Researcher: The target is an XRE family transcriptional regulator from Bacillaceae, possibly just one domain of it.

Target sequence: MERGKLGRRIKAFRKLKGYTQAGLAKKLDMPIMNLGDVERGKQQATDELIGQIADQLHISRRELQDEASRDRMDE

Starting antibody Fv: VH: EVQLVESGGGLVQPGGSLRLSCATSGFTFSNYRMSWVRQAPGKGLVWIGEVNGDGSLTNYTPSLKDQFTISRDNAKNTLYLQMNSLRAEDTAVYYCTRGMDYTSDDGYNYLEYWGQGTLVTVSS VL: DIQMTQSPSSLSASVGDRVTITCRASQDIYKDLNWYQQKPGKAPKLLIYYASRLQSGVPSRFSGSGSGTDFTFTISSLQPEDIATYYCQQDNYPYSTFGQGTKLEIK

Predicted starting complex, target first:
């Protein structure tokens, strides 16, 4: 998945689950700047980070990375 | 009041180096992504690069990557642009700009605040 | 590298005219497209971000639309103070790219 698209999906699912960017960063024990850079497509998410985000949001890795089901969430 | 003030421009010979500064005030500097943009006289805008809030990540226009280095000193609220191996085509007004607010939940990286620029002239 | 192509390079229009400027990206940039206005001797001013969102304090006669590769900027009723050069900017990739600019003049 393209870096910018993954970042938009992370943001969309984060917002759907009721997390602020700062709130999710805190739950993941990571700096807000790192999550912000990933969501904006400025830095690529590692496979480990993708798994951690999916776990915290209670969705599968496939659901987080699958473009077909969540395109409308990226505002 | 948000202020961005570029300095350090001037006349430099081809092959020379120059460091530009951007003094900032009126906002919490470390909360923002910062960028440099240049404009040659009578020409369009060219994005040079950016640095994240703590200085740990920089991104550049690929063709300019080897020539320019962006850094910041958050203790001094100052953004820097190191320019090396300058050529006539690098003659431009250099703008400091403020981008993404890391404390905002929206995370848009538009360039809302711009300095007035500093002129760099590369001429023998 | 992402190329941003603006059309037209320049145009002249009368006060009250509807003005349309387009911006085409060489690759899909989603909605990560901003529009700036630059008046002679001044720094650029942000008008529109995220393809269609109007920045605070910007008159409602300015609007933007588009997604993917094709974007449109519109001034619904041209005013004398709108004489400027307009730039699009993509920010979908780690690096950003401006279009070449469109110079707008009043007849």
């Amino acid at each position: 998945m393209e870096r910018g698209k993954l970042g938009r999906r992370i943001k969309a699912f984060r917002k759907l689950k009721g997390y602020t960017q700062a709130g999710l960063a805190k739950k993941l024990d990571m700096p807000i700047m790192n999550l912000g850079d990933v969501e904006r497509g400025k830095q690529q998410a590692t496979d480990e980070l993708i798994g951690q985000i999916a776990d915290q949001l209670h969705i599968s890795r496939r659901e987080l990375q699958d473009e077909a089901s969540r395109d409308r969430m990226d505002e | 009041e948000v202020q961005l003030v570029e300095s350090g421009g001037g006349l430099v010979q081809p092959g020379g180096s120059l460091r530009l500064s951007c003094a900032t005030s009126g906002f919490t500097f470390s909360n923002y992504r910062m960028s440099w943009v240049r404009q040659a006289p009578g020409k369009g805008l060219v994005w040079i690069g950016e640095v994240n809030g703590d200085g740990s990540l920089t991104n550049y226009t690929p063709s300019l990557k080897d020539q320019f280095t962006i850094s910041r000193d958050n203790a001094k609220n100052t953004l820097y642009l190191q320019m090396n191996s300058l050529r006539a085509e690098d003659t431009a007004v250099y703008y400091c700009t403020r981008g993404m607010d890391y404390t905002s939940d929206d995370g848009y990286n538009y360039l809302e605040y711009w300095g007035q620029g500093t002129l760099v002239t590369v001429s023998s | 590298d992402i190329q941003m192509t603006q059309s037209p390079s320049s145009l002249s229009a009368s006060v009250g005219d509807r003005v349309t400027i387009t911006c085409r990206a060489s690759q899909d940039i989603y909605k990560d497209l901003n529009w700036y206005q630059q008046k002679p001797g001044k720094a650029p001013k942000l008008l529109i971000y995220y393809a269609s969102r109007l920045q605070s304090g910007v008159p409602s006669r300015f609007s933007g639309s588009g997604s993917g590769t094709d974007f449109t900027f519109t001034i619904s009723s041209l005013q004398p103070e709108d004489i400027a050069t307009y730039y699009c900017q993509q920010d979908n990739y780690p690096y950003s790219t401006f279009g070449q600019g469109t110079k707008l003049e009043i007849k």

Where is the site?

Modeller: It includes helical residues such as Arg8, Lys11, Arg14, Met33, Asp37 and Arg40, and the loop from Gly41 to Gln43. Numbering is sequential along each chain, and residues without a heavy-chain or light-chain label are the target's. All structures and outcomes here come from computation, not experiment.

Researcher: Heavy-chain Met100, in CDR-H3, lies against Gly36 and Arg40. Is predicted binding impaired by Met100Gln?

Modeller: Not at all; it's enhanced, and this variant becomes the incumbent. Glutamine only grazes those residues. A polar side chain may suit the charged surroundings, though the contacts don't explain the gain.

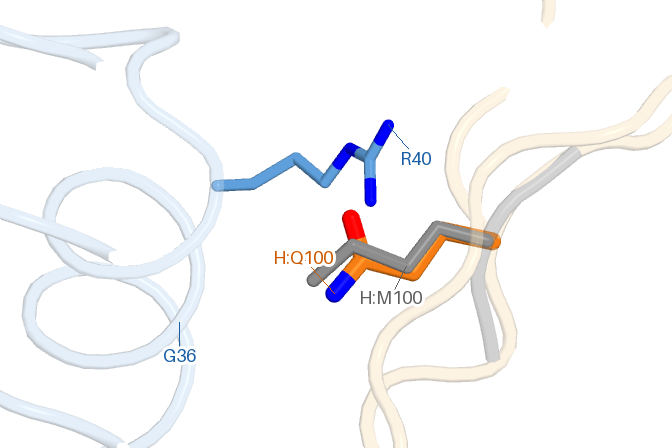
Heavy-chain Met100Gln beside Gly36 and Arg40, with the old side chain gray, the new one orange and target residues blue. Only one of the repeated predictions is pictured each time, with dashes for its possible hydrogen bonds; some don't hold up in repeat predictions, and the text doesn't count them.

Researcher: Heavy-chain Leu57, in CDR-H2, touches Asp37, Lys42 and Gln43. How would Leu57Ile change engagement?

Modeller: It weakens predicted engagement. Isoleucine touches only Gln43, probably because branching nearer the backbone changes its reach. Leucine stays.

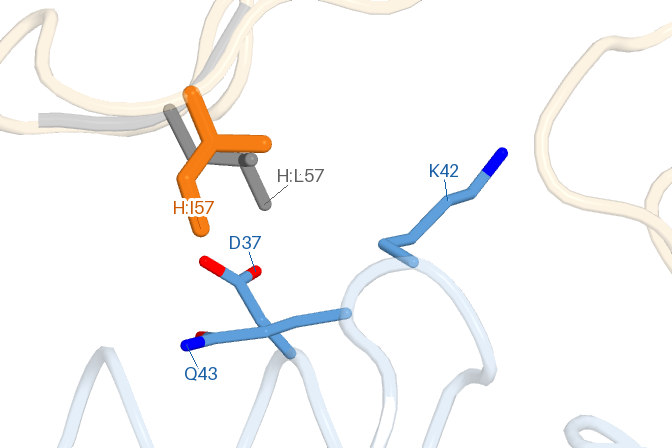
Heavy-chain Leu57Ile with Asp37, Lys42 and Gln43.

Researcher: Light-chain Pro94, in CDR-L3, rests on Arg3, and its backbone hydrogen-bonds to Lys42. With Pro94Thr, would the complex be more or less stable?

Modeller: About equally stable, as modelled. Threonine gives up both contacts but leans on Lys42, which may compensate. The incumbent keeps proline.

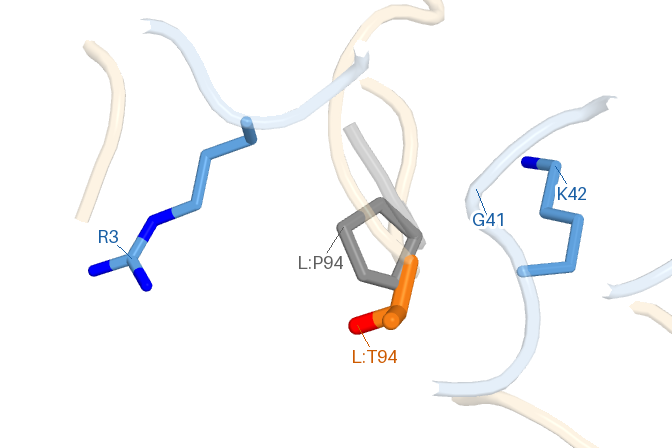
Light-chain Pro94Thr with Arg3, Gly41 and Lys42.

Researcher: Heavy-chain Arg33, in CDR-H1, salt-bridges Asp37 and touches Lys42. Does Arg33Thr impair binding?

Modeller: Yes, in the prediction, so arginine remains. Threonine makes no lasting contact, and heavy-chain Glu50 stops packing against Lys42. A new backbone hydrogen bond from heavy-chain Gly107 to Arg40 apparently cannot replace the charge pair.

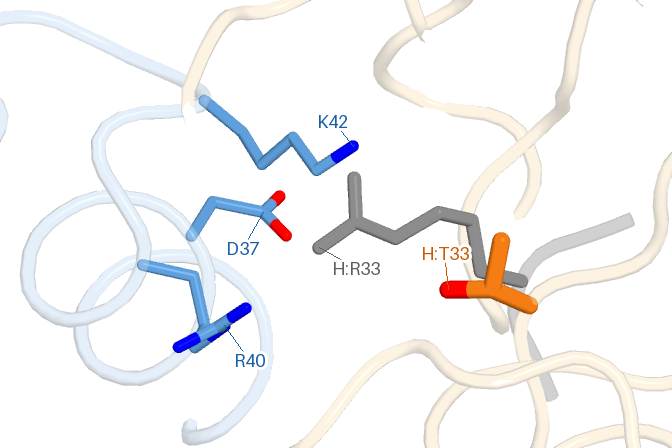
Heavy-chain Arg33Thr with Asp37, Arg40 and Lys42.

Researcher: Light-chain Asp28, in CDR-L1, has no persistent target contact. What would Asp28Ile do to engagement?

Modeller: It greatly weakens predicted engagement and is dropped. Isoleucine makes no steady contact either, but its neighbors shift. Light-chain Tyr93 trades its backbone bond to Lys42 for packing on Arg3 and Gly41, light-chain Pro94 leaves Arg3, and light-chain Asp32 pairs with Arg8. The effect seems indirect, and its size is hard to explain.

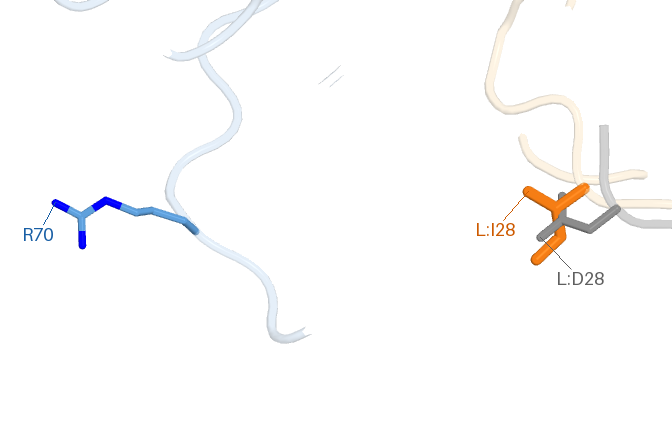
Light-chain Asp28Ile with Arg70.

Researcher: In the heavy chain, Asn31 grazes Met33, Asp54 rests on it, Asp106 bonds to Lys11 and Lys15, and Gly107 brushes Arg40. Would heavy-chain Asn31Val, Asp54Ile, Asp106Gln and Gly107Trp together make the complex more or less stable?

Modeller: Much less stable by prediction, so none is kept. The tryptophan meets Arg8, Lys11 and Asp74, the glutamine's backbone bonds to Arg40, the isoleucine stays on Met33 and the valine loses touch. But Arg40 loses its salt bridges to light-chain Asp32 and Asp91 and sits near positive heavy-chain Arg33. That rearrangement may be the cost, though no single mutation can be blamed.

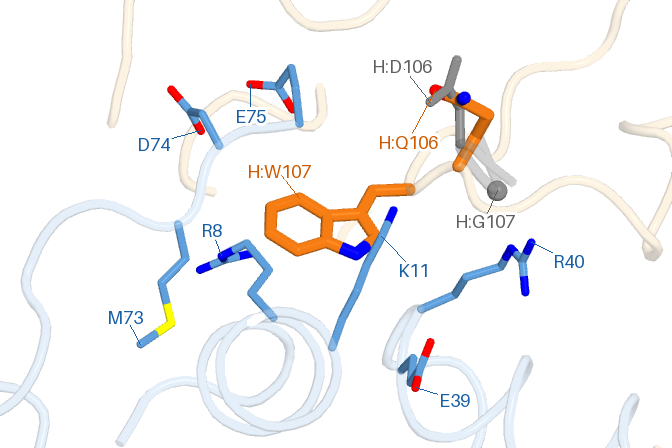
Heavy-chain Gly107Trp and Asp106Gln near Arg8, Lys11, Arg40 and Asp74, with the old binder overlaid on the new pose.

Researcher: Heavy-chain Ser30 and Gly107 skim Met33 and Arg40 respectively; light-chain Asp32 salt-bridges Arg40, and light-chain Asn92 skims Arg8. Is binding impaired by heavy-chain Ser30Arg and Gly107Ala with light-chain Asp32Met and Asn92Lys?

Modeller: Yes, severely in the prediction, and no reliable pose emerges. Adding positive charge against an arginine-rich surface could contribute. The incumbent stands.

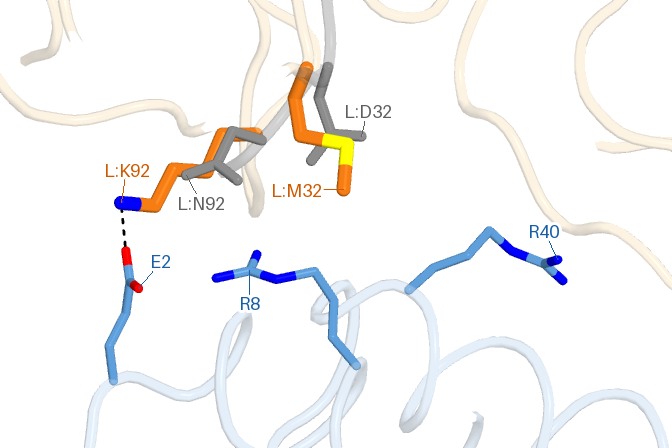
Light-chain Asn92Lys and Asp32Met with Glu2, Arg8 and Arg40.

Researcher: Heavy-chain Tyr102 covers Met33 and Gly36 and hydrogen-bonds to Asp37, while light-chain Asp91 salt-bridges Arg40 and Lys42. How would heavy-chain Asp54Val, Tyr102Ala and Gly107Tyr with light-chain Asp91Glu change engagement?

Modeller: They sharply weaken predicted engagement and are discarded. The placement is uncertain, but losing the tyrosine's ring and hydroxyl is one plausible cause among several.

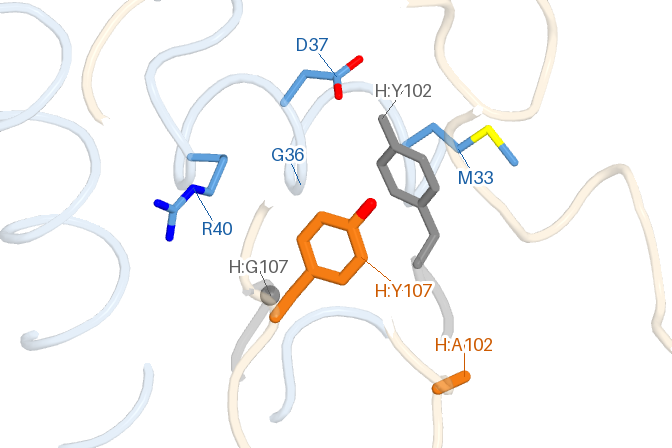
Heavy-chain Tyr102Ala and Gly107Tyr overlaid on the earlier pose, with Met33, Gly36, Asp37 and Arg40.

Researcher: Heavy-chain Asn59, in CDR-H2, just reaches Lys42. Would Asn59Trp leave the complex more or less stable?

Modeller: Far less stable, as computed, with no dependable pose. Tryptophan may be too bulky beside Lys42. Asparagine stays.

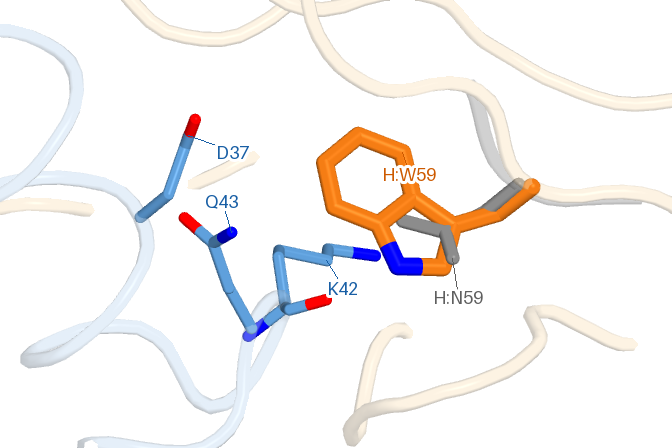
Heavy-chain Asn59Trp overlaid on the earlier pose, with Asp37, Lys42 and Gln43.

Researcher: Does light-chain Asp32Tyr, replacing a CDR-L1 salt bridge to Arg40, impair binding?

Modeller: No, predicted binding is enhanced, giving a new incumbent. Tyrosine lies against Arg8 and Arg40, and aromatic rings often pair well with arginine's flat, charged tip. Heavy-chain Asp105 and Gly107 also gain backbone hydrogen bonds to Lys11 and Arg40 respectively. Together these seem to outweigh the lost salt bridge and another between heavy-chain Asp106 and Lys15.

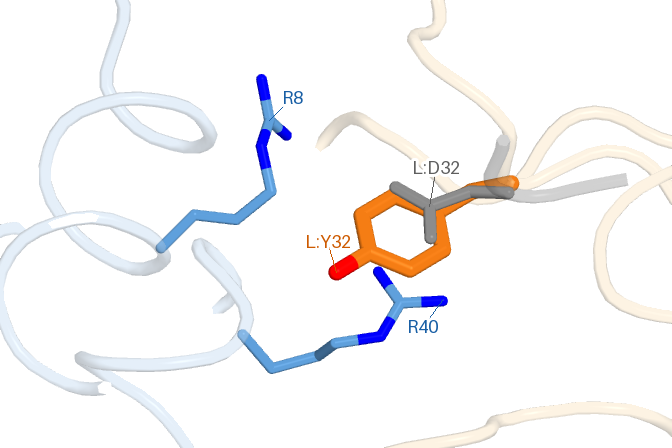
Light-chain Asp32Tyr with Arg8 and Arg40.

Researcher: Heavy-chain Asn59 now hydrogen-bonds to the Lys42 backbone. How would Asn59His change engagement?

Modeller: It leaves predicted engagement about unchanged, so the incumbent holds. Histidine, smaller than tryptophan, keeps the bond and adds packing on Lys42, perhaps offset by light-chain Pro94 leaving Arg3.

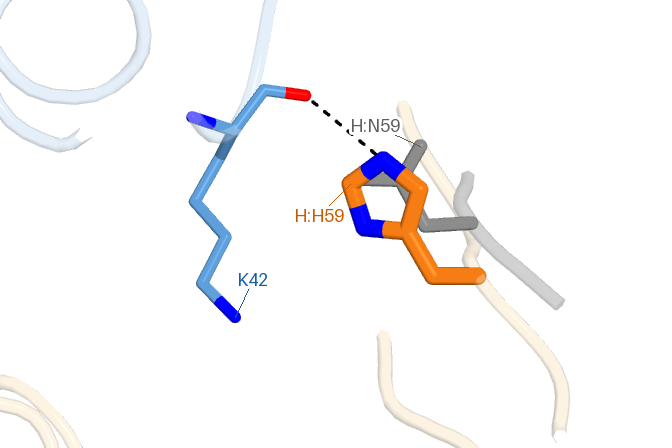
Heavy-chain Asn59His with Lys42.

Researcher: Heavy-chain Ser104 has no steady partner, while the backbones of heavy-chain Asp106 and light-chain Tyr93 bond to Lys11 and Lys42 respectively. With heavy-chain Asn59His, Ser104Asp and Asp106Ser plus light-chain Tyr93Pro, is the complex more or less stable?

Modeller: More stable, as modelled, and all four enter the incumbent. The proline trades a hydrogen bond for packing on Gly41 and Lys42, the serine keeps the Lys11 bond, the histidine behaves as before and the aspartate finds no partner. Histidine alone made little difference, so the others probably contribute, but their shares are unknown.

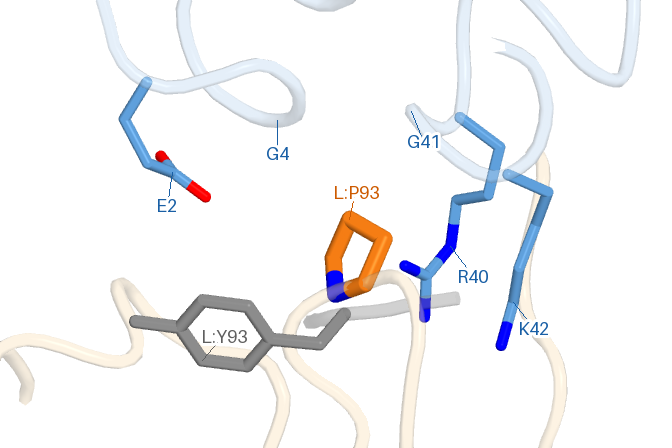
Light-chain Tyr93Pro with Arg40, Gly41 and Lys42.

Researcher: Heavy-chain Tyr108, in CDR-H3, makes no sustained target contact. Is binding impaired by Tyr108Lys?

Modeller: Yes, predicted binding suffers badly, and the pose is unresolved. Lost contacts can't explain it; the ring may support the loop, or lysine may be repelled by the basic site. Tyrosine stays.

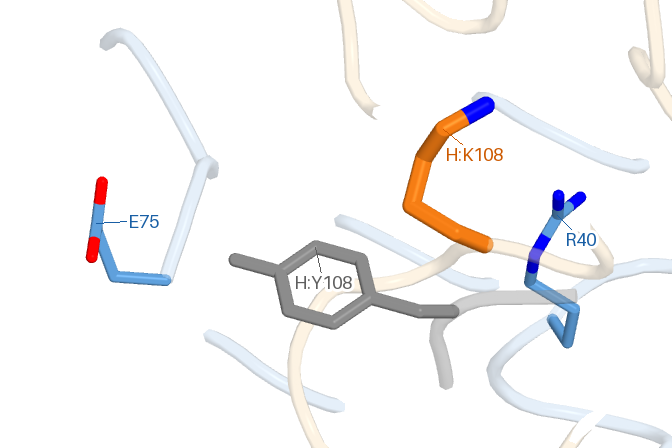
Heavy-chain Tyr108Lys overlaid on the earlier pose, with Arg40 and Glu75.

Researcher: Heavy-chain Asp105 salt-bridges Arg14, bonds to Lys11 through its backbone and lies near negative Glu39. How would Asp105Trp change engagement?

Modeller: It weakens predicted engagement drastically, leaving no trustworthy pose, and is dropped. The lost salt bridge and added bulk probably outweigh any relief from repulsion.

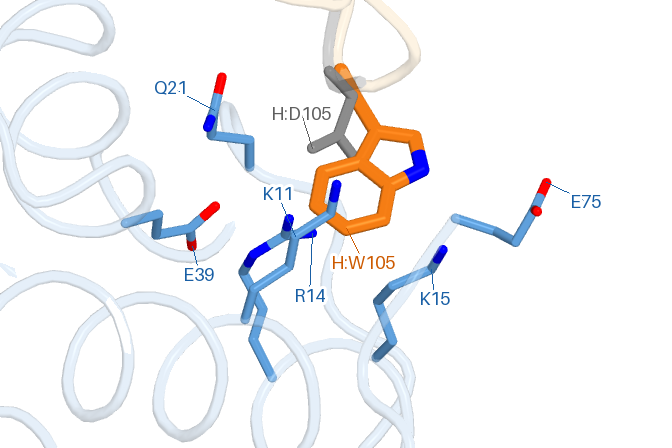
Heavy-chain Asp105Trp overlaid on the earlier pose, with Lys11, Arg14 and Glu39.

Researcher: Light-chain Tyr50 grazes Asp74, and heavy-chain Gly107 now bonds to Arg40. Would heavy-chain Leu57Trp, Gly107Tyr and Tyr108Phe with light-chain Tyr50Lys make the complex more or less stable?

Modeller: Much less stable by prediction, with the docking in doubt. Two large new rings may crowd the interface, though neither is tested alone. Nothing carries forward.

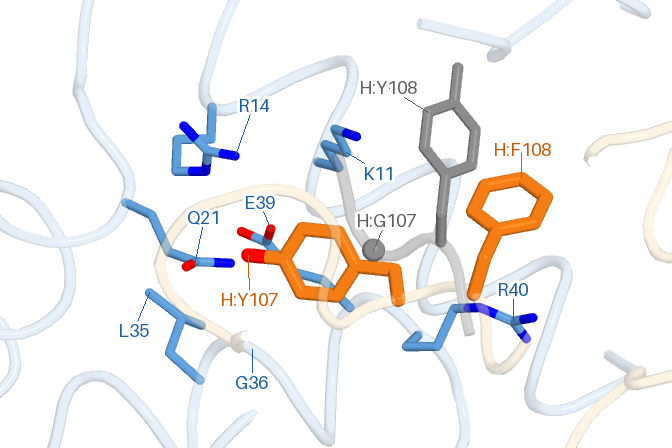
Heavy-chain Gly107Tyr and Tyr108Phe overlaid on the earlier pose, with Lys11, Arg14, Glu39 and Arg40.

Researcher: Heavy-chain Gln100 and light-chain Tyr32 and Asp91 all meet Arg40, and heavy-chain Ser106 bonds to Lys11. Do heavy-chain Gln100Glu and Ser106Ala with light-chain Tyr32Met and Asp91Tyr impair binding?

Modeller: Yes, heavily, as computed, so the incumbent remains. No convincing pose forms, possibly because Arg40 loses both an aromatic neighbor and its established acidic partner.

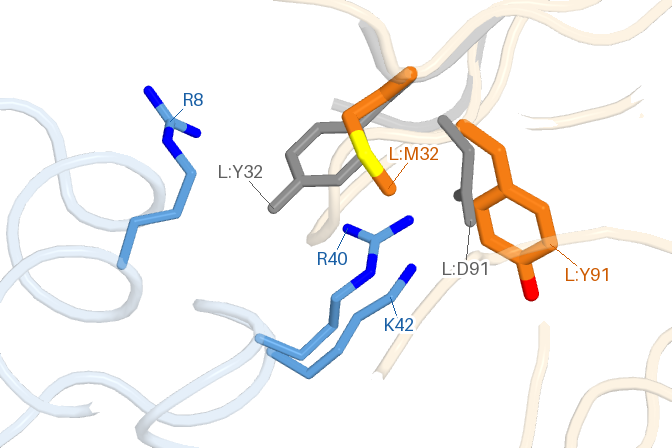
Light-chain Tyr32Met and Asp91Tyr overlaid on the earlier pose, with Arg8, Arg40 and Lys42.

Researcher: Heavy-chain Glu50 salt-bridges Lys42, which heavy-chain His59 and light-chain Pro93 also touch; heavy-chain Asp54 rests on Met33. How would heavy-chain Glu50Lys, Asp54Glu and His59Tyr with light-chain Pro93Met change engagement?

Modeller: They greatly weaken predicted engagement and are set aside. The pose is unreliable; reversing the charge facing Lys42 is a likely but unproven cause.

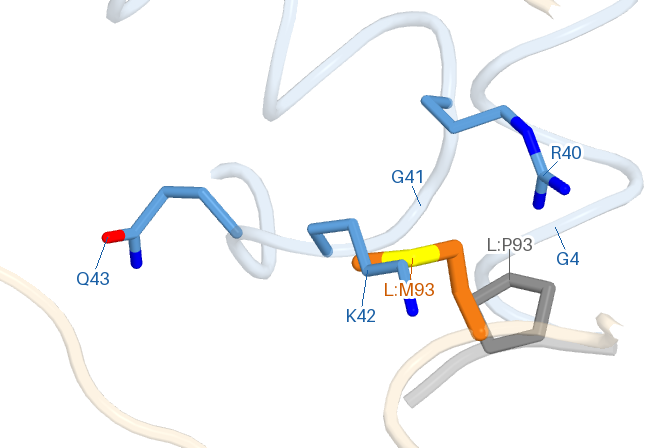
Light-chain Pro93Met overlaid on the earlier pose, with Gly41, Lys42 and Gln43.

Researcher: Which design comes out best?

Modeller: The incumbent with heavy-chain Asn59His, Met100Gln, Ser104Asp and Asp106Ser and light-chain Asp32Tyr and Tyr93Pro. Its interface is confidently modelled, and it is predicted to bind far better than the start.

Final sequences: VH: EVQLVESGGGLVQPGGSLRLSCATSGFTFSNYRMSWVRQAPGKGLVWIGEVNGDGSLTHYTPSLKDQFTISRDNAKNTLYLQMNSLRAEDTAVYYCTRGQDYTDDSGYNYLEYWGQGTLVTVSS VL: DIQMTQSPSSLSASVGDRVTITCRASQDIYKYLNWYQQKPGKAPKLLIYYASRLQSGVPSRFSGSGSGTDFTFTISSLQPEDIATYYCQQDNPPYSTFGQGTKLEIK

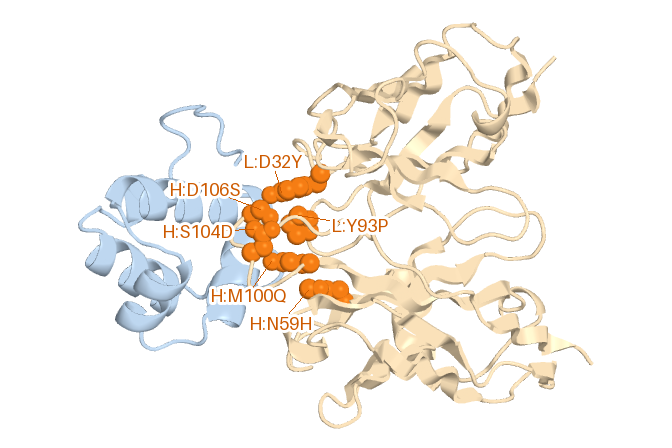
The final complex, with the target pale blue, the binder pale orange and side chains changed from the start as orange spheres.

Researcher: What does this target want from a binder?

Modeller: The predictions favor acids facing its basic residues: heavy-chain Glu50 at Lys42, heavy-chain Asp105 at Arg14, and light-chain Asp91 at Arg40 and Lys42. Arg40 also suits the ring of light-chain Tyr32 and a polar neighbor in heavy-chain Gln100. Asp37 is served by positive heavy-chain Arg33, hydrogen bonds from heavy-chain Asn52 and Tyr102, and packing from heavy-chain Leu57.

They disfavor tryptophan at heavy-chain 59 or 105 and, less certainly since those mutations come in groups, replacing heavy-chain Gly107 or adding positive charge near the basic residues. They also favor keeping light-chain Asp28 and heavy-chain Tyr108, although neither steadily touches the target.